The site on this HAD-IA family hydrolase, from a Candidatus Saccharibacteria bacterium, posed a problem of mixed chemistry. Aliphatic and aromatic side chains lay alongside charged ones, so a binder had to cover greasy surface without stranding polar groups away from water. The effects on binding described here, like the structures, were computed and would still need testing by experiment.

Target sequence: MLKRISGLYTKKPAFSFHPDFIAGTVEEIDFIKLSEYGIKACFVDLDGTVVHRGNFEVSPKVISVLRSVKLKVYIATNRPKGRDLKNLKEDLAAQGVAHPHGIFAKPTKRYFVNALQDKNLNPHEAVMIGDRFIQDILGANRAGMYSLLVYKLDKPIGLPDRILSTIERRLTLWISKKYFK

Starting binder sequence: DEEEELEEDYAEVAKAVEEMMGEIFKDDPELGKKLVERFQTNPKAAEGFEQFIRYLATGEPPDEENMQAFLDALA

Backbone model:
């Protein structure tokens, strides 16, 4: 059984939203570099990261890059199970999908711990790749995984999303200036 | 109980957000000063901030006018 990871703040800067890596897009990620950190698996968000929100088509470039990586690729999404997710899994040649577990979805610790256990992974062997500081980065950090932030594909689509995206833009700028230079 | 675990998990998320905002304000005091001044002169923005934190913790829908005021204050 996978141990719960404590001490999230002992391996990172003083705040829990700090990604370990930043990239512009999924296809720009240096996956060889990731493997040098001992990462064996990538958990990749869909909405705003690989596809436009609610969409099912992935660009050929993203498909090509993800199919070529030597790391295990899993889809990490709050979307419900269904044929569309099965088709996306096949398009990306992903080894599986980490679905919400009952009422536990991203950013809950339970979601990430279950995803790691289901794939027989230690937290430090995995990276969460996503565009959201709360659902993806904070969630992964809380579980002891590596975290990789990408720029959003989509513009915000509603008042709560506009607020969250505004906060996320400011965090990205602040972190980039302070830590990634 | 799963519902109780979920509530505790979201409370930790809300606390992490508050701590992060505190660190940003410490690192950029002019931003914090500006936001305090805006909240003092616009109670709907201050209410919007509190409702946004509660929304993150509980999923309780915030008042749309307060959210707009909060968003405007962040600009």
């Amino acid at each position: 059984m996978l141990k719960r990871i404590s001490g999230l703040y002992t391996k990172k800067p003083a705040f829990s939203f700090h990604p370990d890596f930043i990239a512009g897009t999924v296809e720009e990620i240096d996956f060889i570099k990731l493997s040098e950190y001992g990462i064996k698996a990538c958990f990749v968000d869909l909405d705003g990261t690989v596809v436009h929100r609610g969409n099912f088509e992935v660009s050929p470039k993203v498909i090509s890059v993800l199919r070529s990586v030597k790391l295990k690729v899993y889809i990490a999404t709050n979307r419900p199970k269904g044929r569309d997710l099965k088709n996306l899994k096949e398009d990306l040649a992903a080894q599986g999908v980490a679905h919400p577990h009952g009422i536990f979805a991203k950013p809950t610790k339970r979601y990430f711990v279950n995803a790691l256990q289901d794939k027989n992974l230690n937290p430090h062997e995995a990276v969460m790749i996503g565009d959201r500081f709360i659902q993806d980065i904070l969630g992964a950090n809380r579980a002891g995984m590596y975290s990789l932030l990408v720029y959003k594909l989509d513009k915000p689509i509603g008042l709560p999303d506009r607020i969250l995206s505004t906060i996320e833009r400011r965090l990205t700028l602040w972190i980039s200036k302070k830590y990634f230079k | 109980d799963e519902e109780e675990e979920l509530e505790e998990d979201y409370a930790e998320v809300a606390k992490a957000v508050e701590e992060m905002m505190g660190e940003i304000f410490k690192d950029d005091p002019e931003l914090g000063k500006k936001l305090v001044e805006r909240f003092q002169t616009n109670p709907k923005a201050a209410e919007g901030f509190e409702q946004f934190i509660r929304y993150l913790a509980t999923g309780e829908p915030p008042d749309e006018e307060n959210m707009q005021a909060f968003l405007d204050a962040l600009a």

Edits always refer to the 75-residue binder, and residues numbered above 75 belong to the target. At the start, the binder's first helix ran from Phe104 past Leu138 to Trp174, forming salt bridges with Arg110 and Arg142. Its third and fourth helices covered the hydrophobic stretch from Leu159 to Ile167. This design served as the current lead until a candidate surpassed it.

The first candidate, E19Q/M20L, was predicted to be harmless but no improvement, and was set aside. In the first helix, leucine kept Met20's contacts with the target's Phe17 and Leu171 but lost the target's Phe15, which Gln19 only grazed. Another hydrophobic side chain could apparently stand in for the methionine.

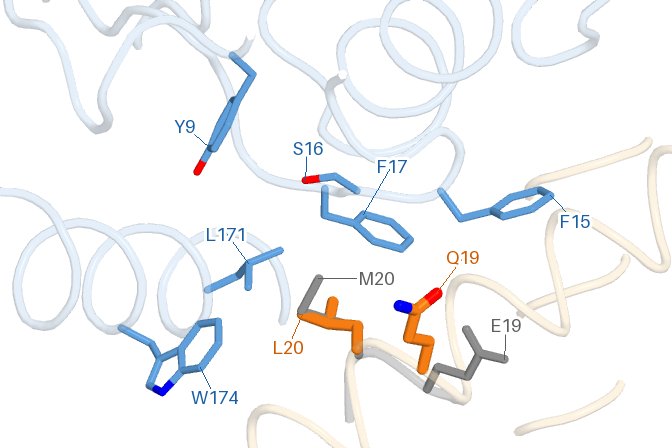
E19Q/M20L near target Phe15, Phe17 and Leu171, with old side chains gray, new ones orange and target residues blue. The close-ups each come from a single predicted structure, whose polar contacts are dashed; some don't hold up in repeat predictions, and the text doesn't count them.

L56E/L71I was computed to be unfavorable, and no reliable binding pose emerged. Leu56, in the third helix, had rested on Ile134, and Leu71, in the fourth, on Arg162 and Ile163. A carboxylate against isoleucine seemed the likelier problem, although the edits were not tested separately.

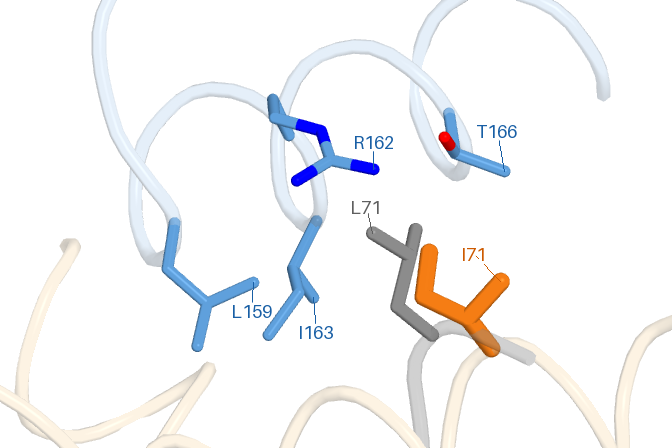
L71I laid onto the earlier design's pose, near target Leu159, Arg162, Ile163 and Thr166.

E23I brought a predicted gain and became the current lead. Glu23, late in the first helix, had only brushed Trp174, whereas isoleucine packed against that ring and the target's Phe15 and Phe17. The binder's Val13, Ile24 and Leu56 also picked up contacts. This lone edit probably helped by giving an aromatic cluster a nonpolar partner in place of a charge.

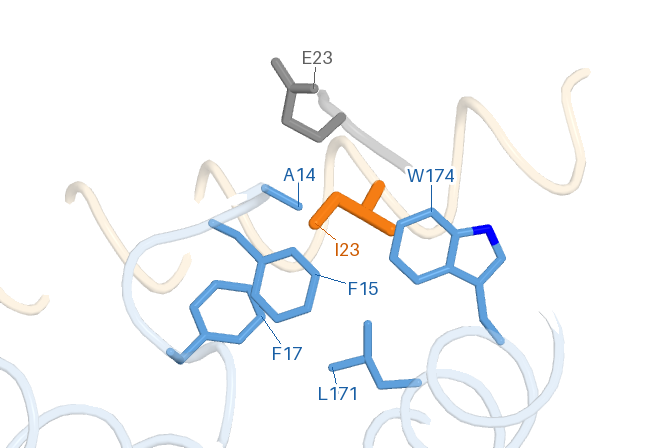
E23I beside target Phe15, Phe17 and Trp174.

A16V/F52M was predicted to be harmful. In the first helix, Val16 kept alanine's contact with Leu138 and added the target's Phe17. In the third, Met52 held only Ile167, where phenylalanine had also covered Ile163 and Leu164. Either crowding at position 16 or thinner coverage at 52 could have been responsible.

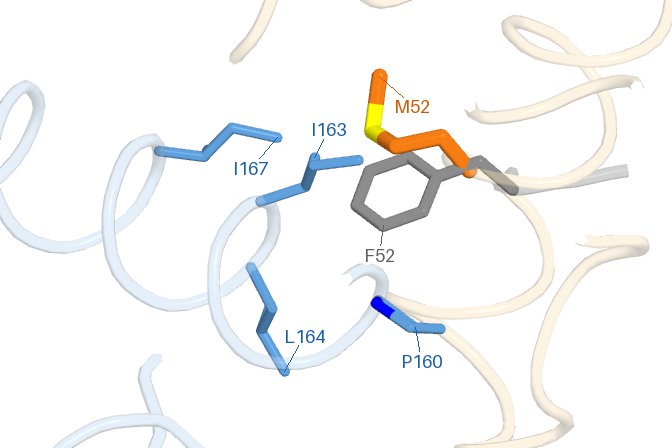
F52M near target Pro160, Ile163, Leu164 and Ile167.

A16L alone produced a large predicted loss, leaving no dependable pose. Ala16 had sat directly against Leu138, and the simplest inference was that the gap had room for a methyl group but not for leucine. That reading also fitted the preceding valine result.

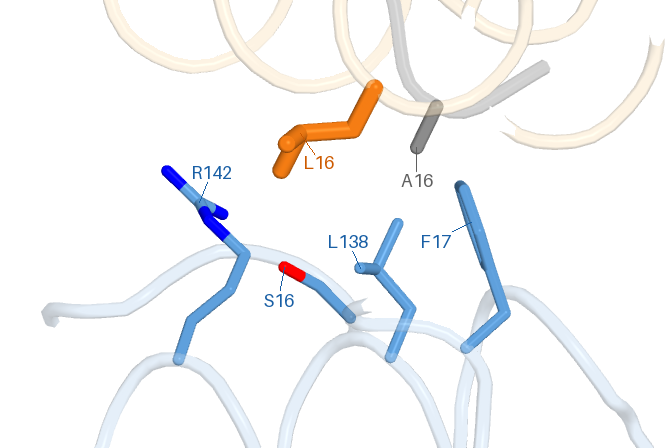
A16L near target Phe17, Leu138 and Arg142.

E19R/M21L/I23E/L31F was predicted to be tolerated, with no net change, so the current lead stayed. Arg19 abandoned the glutamate's hydrogen bonds to the target's Ser16 and its packing on the target's Phe15 and Phe17, while Glu23 retained only Trp174. Leu21 matched methionine's contact with Ile167, and Phe31, in the second helix, settled against Arg170. New packing may have offset the reversal of E23I.

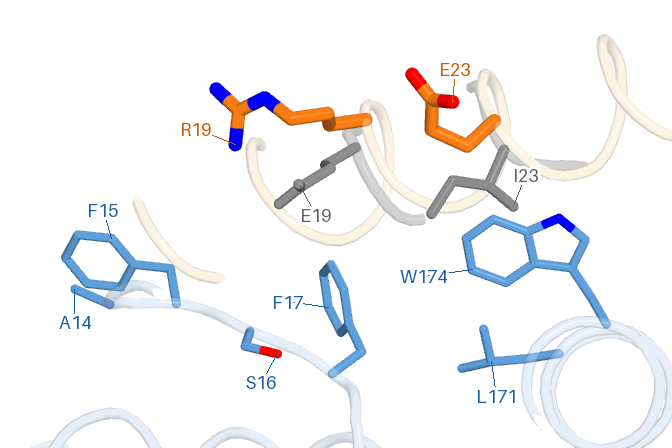
I23E and E19R near target Phe15, Ser16, Phe17 and Trp174.

D9L/F52L was computed to be favorable, and both edits were carried forward. In the first helix, Asp9 had formed a salt bridge with Arg142 and a hydrogen bond to the Lys109 backbone; leucine gave these up and packed on Pro107 and Thr108. Leu52 kept Leu164 and exchanged Ile163 and Ile167 for Pro160. Exposed polar bonds compete with water, which may explain why they were expendable, but neither edit could be credited alone.

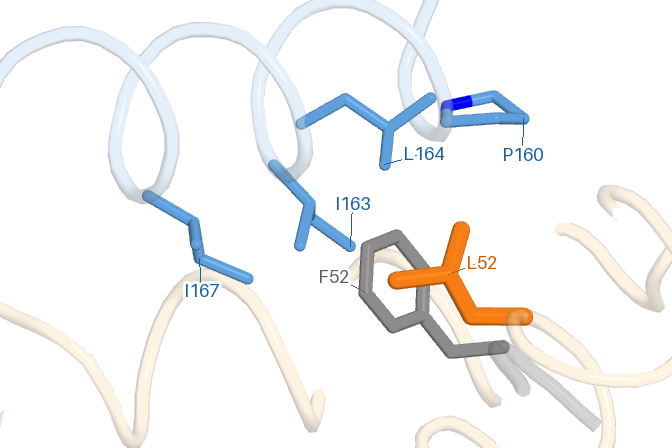
F52L among target Pro160, Ile163, Leu164 and Ile167.

L9E/I23A/P29E/L52Y was predicted to be severely damaging, and the model could not place the binder with confidence. It put a charge where Leu9 had met Pro107, shortened Ile23 within the aromatic cluster, and brought a bulky, hydroxyl-bearing ring to Leu52's hydrophobic site. Pro29 had made no steady target contact. Disturbing several nonpolar contacts together was a plausible cause.

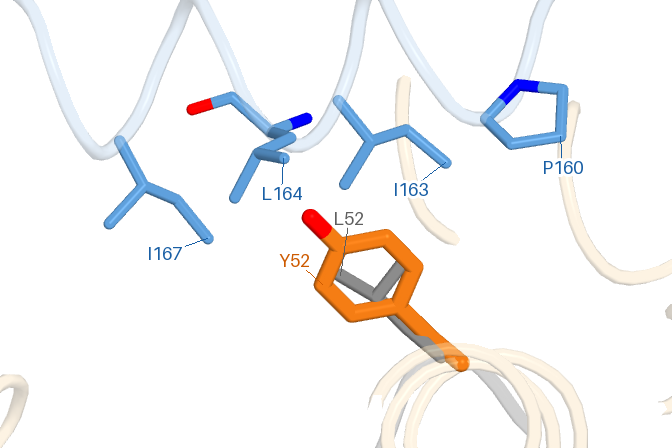
L52Y near target Pro160, Ile163, Leu164 and Ile167.

E2D/D28E/L56M/Q68E was computed to be neutral and was not kept. Asp2 stayed on Phe104 and added a salt bridge to Arg110, Glu28 preserved the loop's bridge to Arg170, and Glu68 remained on Leu159. Met56 still covered Ile134 and Leu164, adding a backbone hydrogen bond to Gln135. A few contacts faded elsewhere, and the extra polar bonds brought no overall benefit.

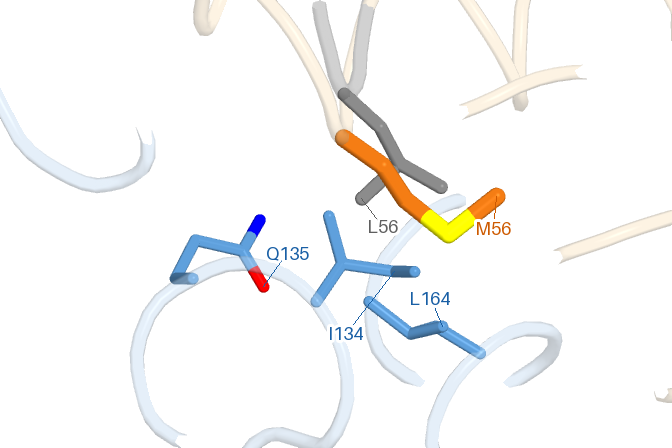
L56M beside target Ile134, Gln135 and Leu164.

V17L/M21L/E37D/L56A was predicted to be advantageous and became the current lead. The binder's Leu17 skimmed Leu164 where valine had skimmed Ile134, Leu21 stayed on Ile167, and position 37 remained off the interface. Ala56 reached both Ile134 and Leu164 despite its size. Elsewhere, Ala16 gained the target's Phe17, and Asp27 traded packing on Trp174 for a hydrogen bond. The binder may have seated better, though no individual edit was shown to be the cause.

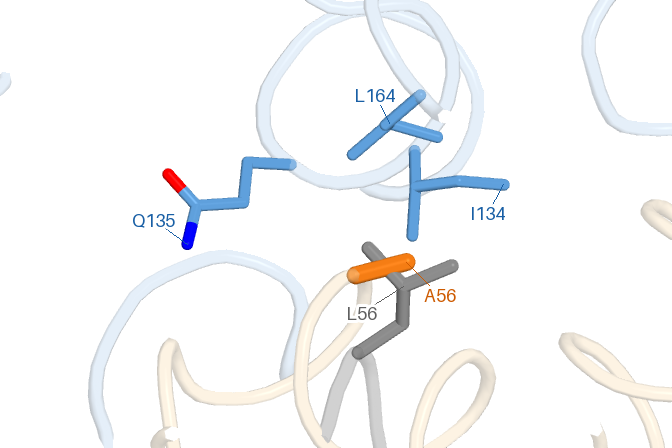
L56A beside target Ile134, Gln135 and Leu164.

R38A gave a predicted loss. Neither side chain at this second-helix position steadily touched the target, so direct contacts did not explain it. The binder did lose Ala16's contact with the target's Phe17 and the hydrogen bonds from Asp27 to Trp174 and Tyr55 to Asp161, suggesting an indirect effect on its shape or seating.

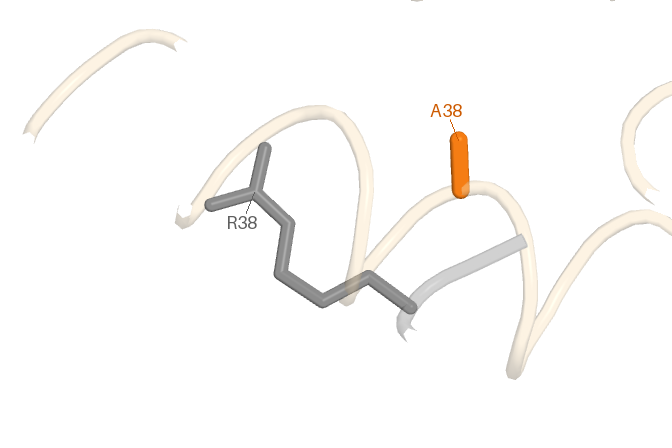
R38A, with the old binder laid onto the new pose and no target residue close enough to draw.

L9V/L17V/M67N/L71Y was computed to be strongly unfavorable. Val9 still reached Pro107 and added Thr108, and the binder's Val17 returned to grazing Ile134. The fourth helix changed more: Asn67 lost methionine's contacts with Leu159, Pro160 and Ile163, and Tyr71 lay on Leu159 where leucine had met Ile163. Weakening the cover on that hydrophobic patch was the most plausible explanation.

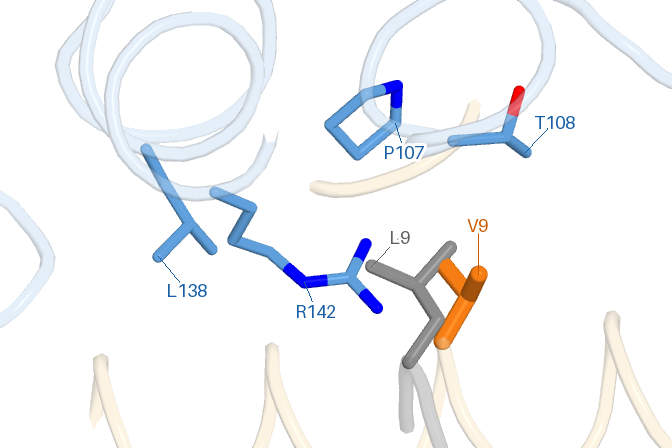
L9V near target Pro107, Thr108, Leu138 and Arg142.

For E7A/N42D, the prediction was harmful. Position 7, in the first helix, and position 42, in a loop, lacked steady target contacts before and after, leaving the cause unclear. The same interactions disappeared as with R38A, which suggested that they were sensitive to distant changes.

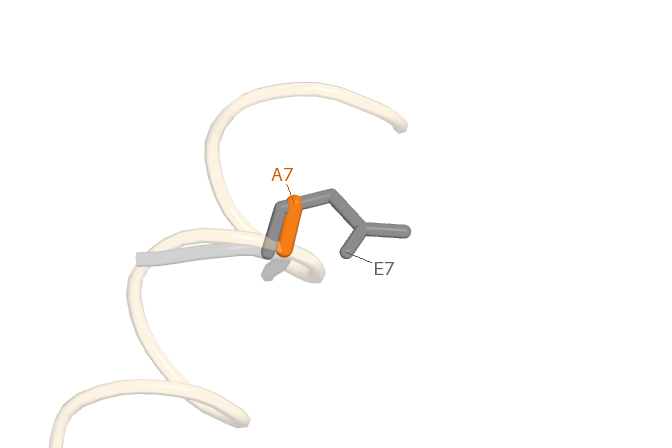
E7A, with no target residue close enough to draw.

E2A/E18S also came out as a predicted loss. Glu2 had packed against Ile103 and Phe104, which alanine scarcely reached, and the binder's Leu6 lost Ile103 too. Position 18 made no steady contact in either form, although serine generally supports helices less well than glutamate. A looser first helix could have accounted for the result.

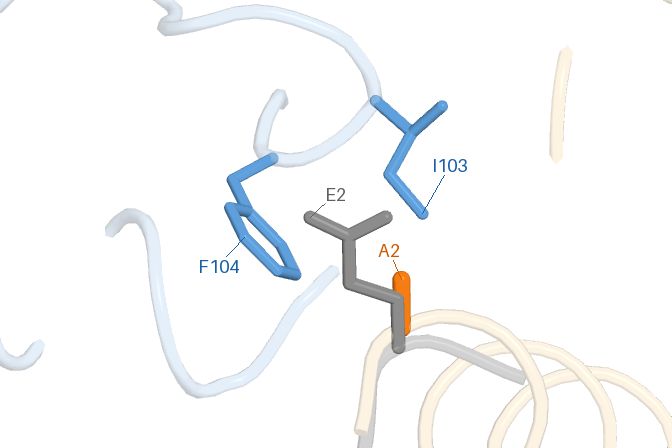
E2A beside target Ile103 and Phe104.

E19N/L52A was predicted to be very damaging. Asn19 kept the target's Phe17 and added its Phe15, while position 52 touched the target only lightly before and after. The hydrogen bonds from Asp27 and Tyr55 vanished, but the contacts hardly explained so large an effect. Leu52 may have supported the binder's own packing, and asparagine is a poor helix former.

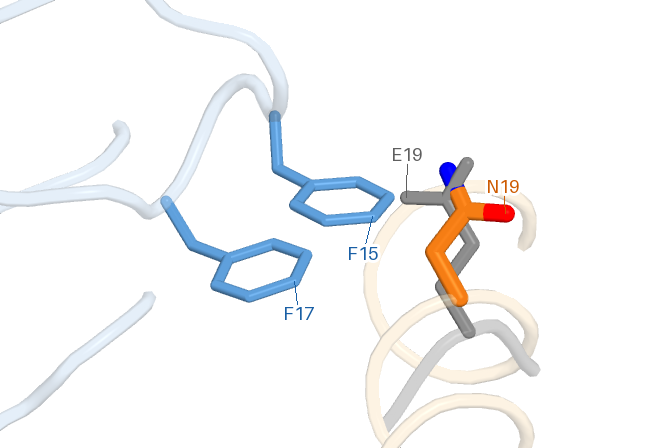
E19N beside target Phe15 and Phe17.

E5H/E12W/V13M/Y55L led to a large predicted loss, with no credible pose. The edits removed the glutamates that paired with Arg110 and Arg142, lengthened Val13 where it met Ile134, and replaced the tyrosine that packed on Pro160 and Leu164 and hydrogen-bonded to Asp161. Lost polar pairing and added bulk could both have contributed.

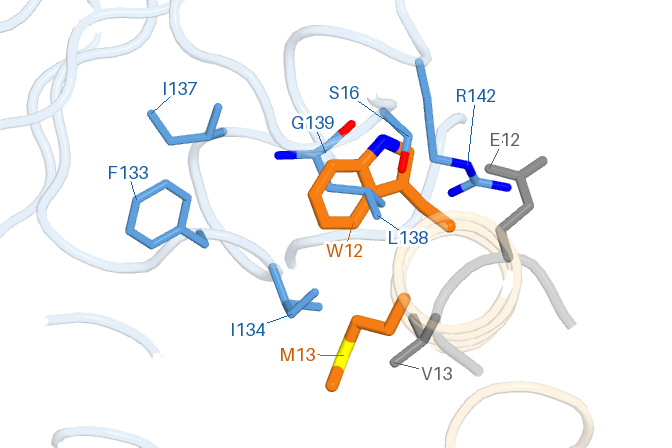
E12W and V13M laid onto the earlier design's pose, near target Ile134, Leu138 and Arg142.

E12S/E19N/V36A/A75Q was computed to be unfavorable. Ser12 still touched Arg142 but could not form glutamate's salt bridge. Asn19 stayed on the target's Phe17, position 36 remained off the interface, and the terminal Gln75 just brushed Arg162. The missing charge pair was a reasonable suspect, though Asn19 had now appeared in two losses.

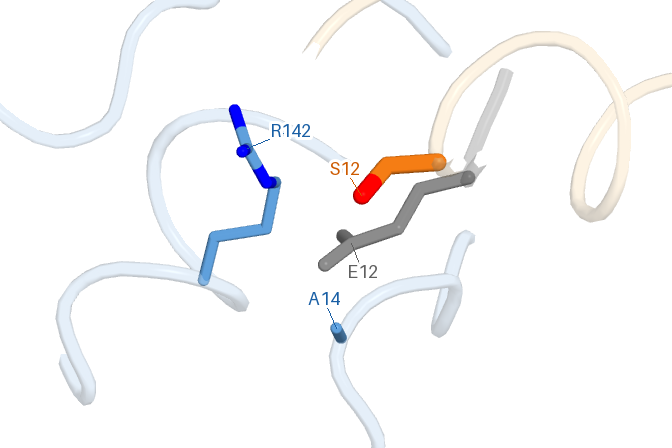
E12S near target Ala14 and Arg142.

E2V/M20Q was predicted to be highly harmful, and the pose became uncertain. Glu2 had lain on Ile103 and Phe104, while Met20 had nestled among the target's Phe17, Ile134, Ile167 and Leu171. Since leucine had earlier been tolerated at position 20, burying a polar amide there was the likelier cause, although E2V could have contributed.

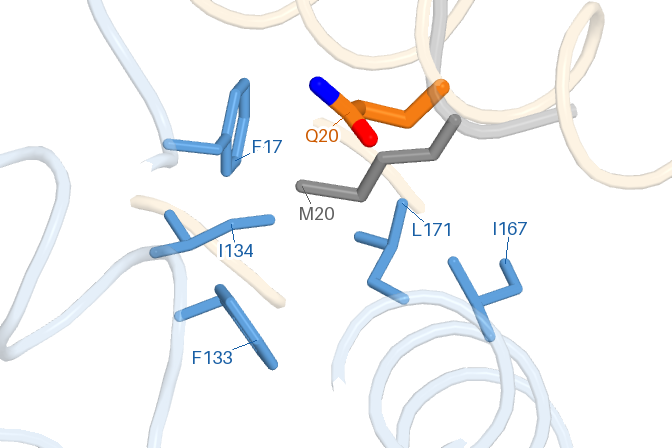
M20Q among target Phe17, Phe133, Ile134, Ile167 and Leu171.

The best design overall was therefore D9L/V17L/M21L/E23I/E37D/F52L/L56A relative to the start. It represented a large predicted gain and had a confidently modelled interface.

Final binder sequence: DEEEELEELYAEVAKALEEMLGIIFKDDPELGKKLVDRFQTNPKAAEGFEQLIRYAATGEPPDEENMQAFLDALA

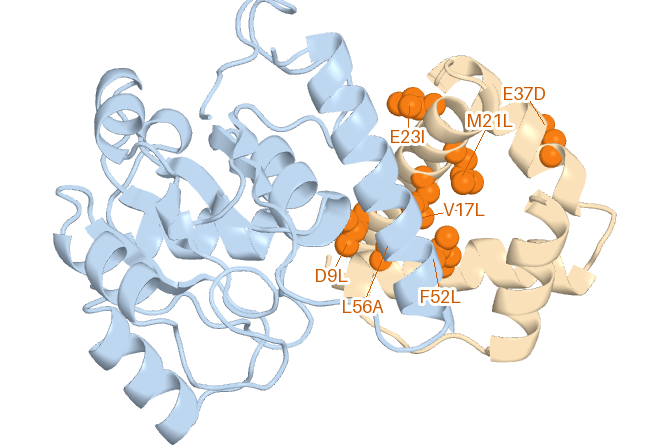
The whole final complex, with the target pale blue, the binder pale orange and side chains that differ from the start as orange spheres.

The predictions favored a binder whose first helix presented hydrophobic side chains at positions 20, 21, 23 and 24 to the surface formed by the target's Phe15, Phe17, Ile134, Ile167, Leu171 and Trp174. Isoleucine at 23 was the only gain traced to a single edit, and position 16 fared best as alanine. Leucine at 9 and 52, a nonpolar residue at 56, and Met67 and Leu71 over the Leu159 to Ile163 patch completed the preferred packing, though that evidence came from combined edits.

Around this core, the predictions favored keeping the binder's Glu2 or an aspartate against Phe104, Glu5 and Glu12 opposite Arg110 and Arg142, and Tyr55 bonded to Asp161. They argued against bulk at position 16 and, less directly, against polar side chains at 20, 56 or 67 and alanine or tyrosine at 52. They also cautioned against treating residues away from the interface, such as the binder's Arg38, as free to change.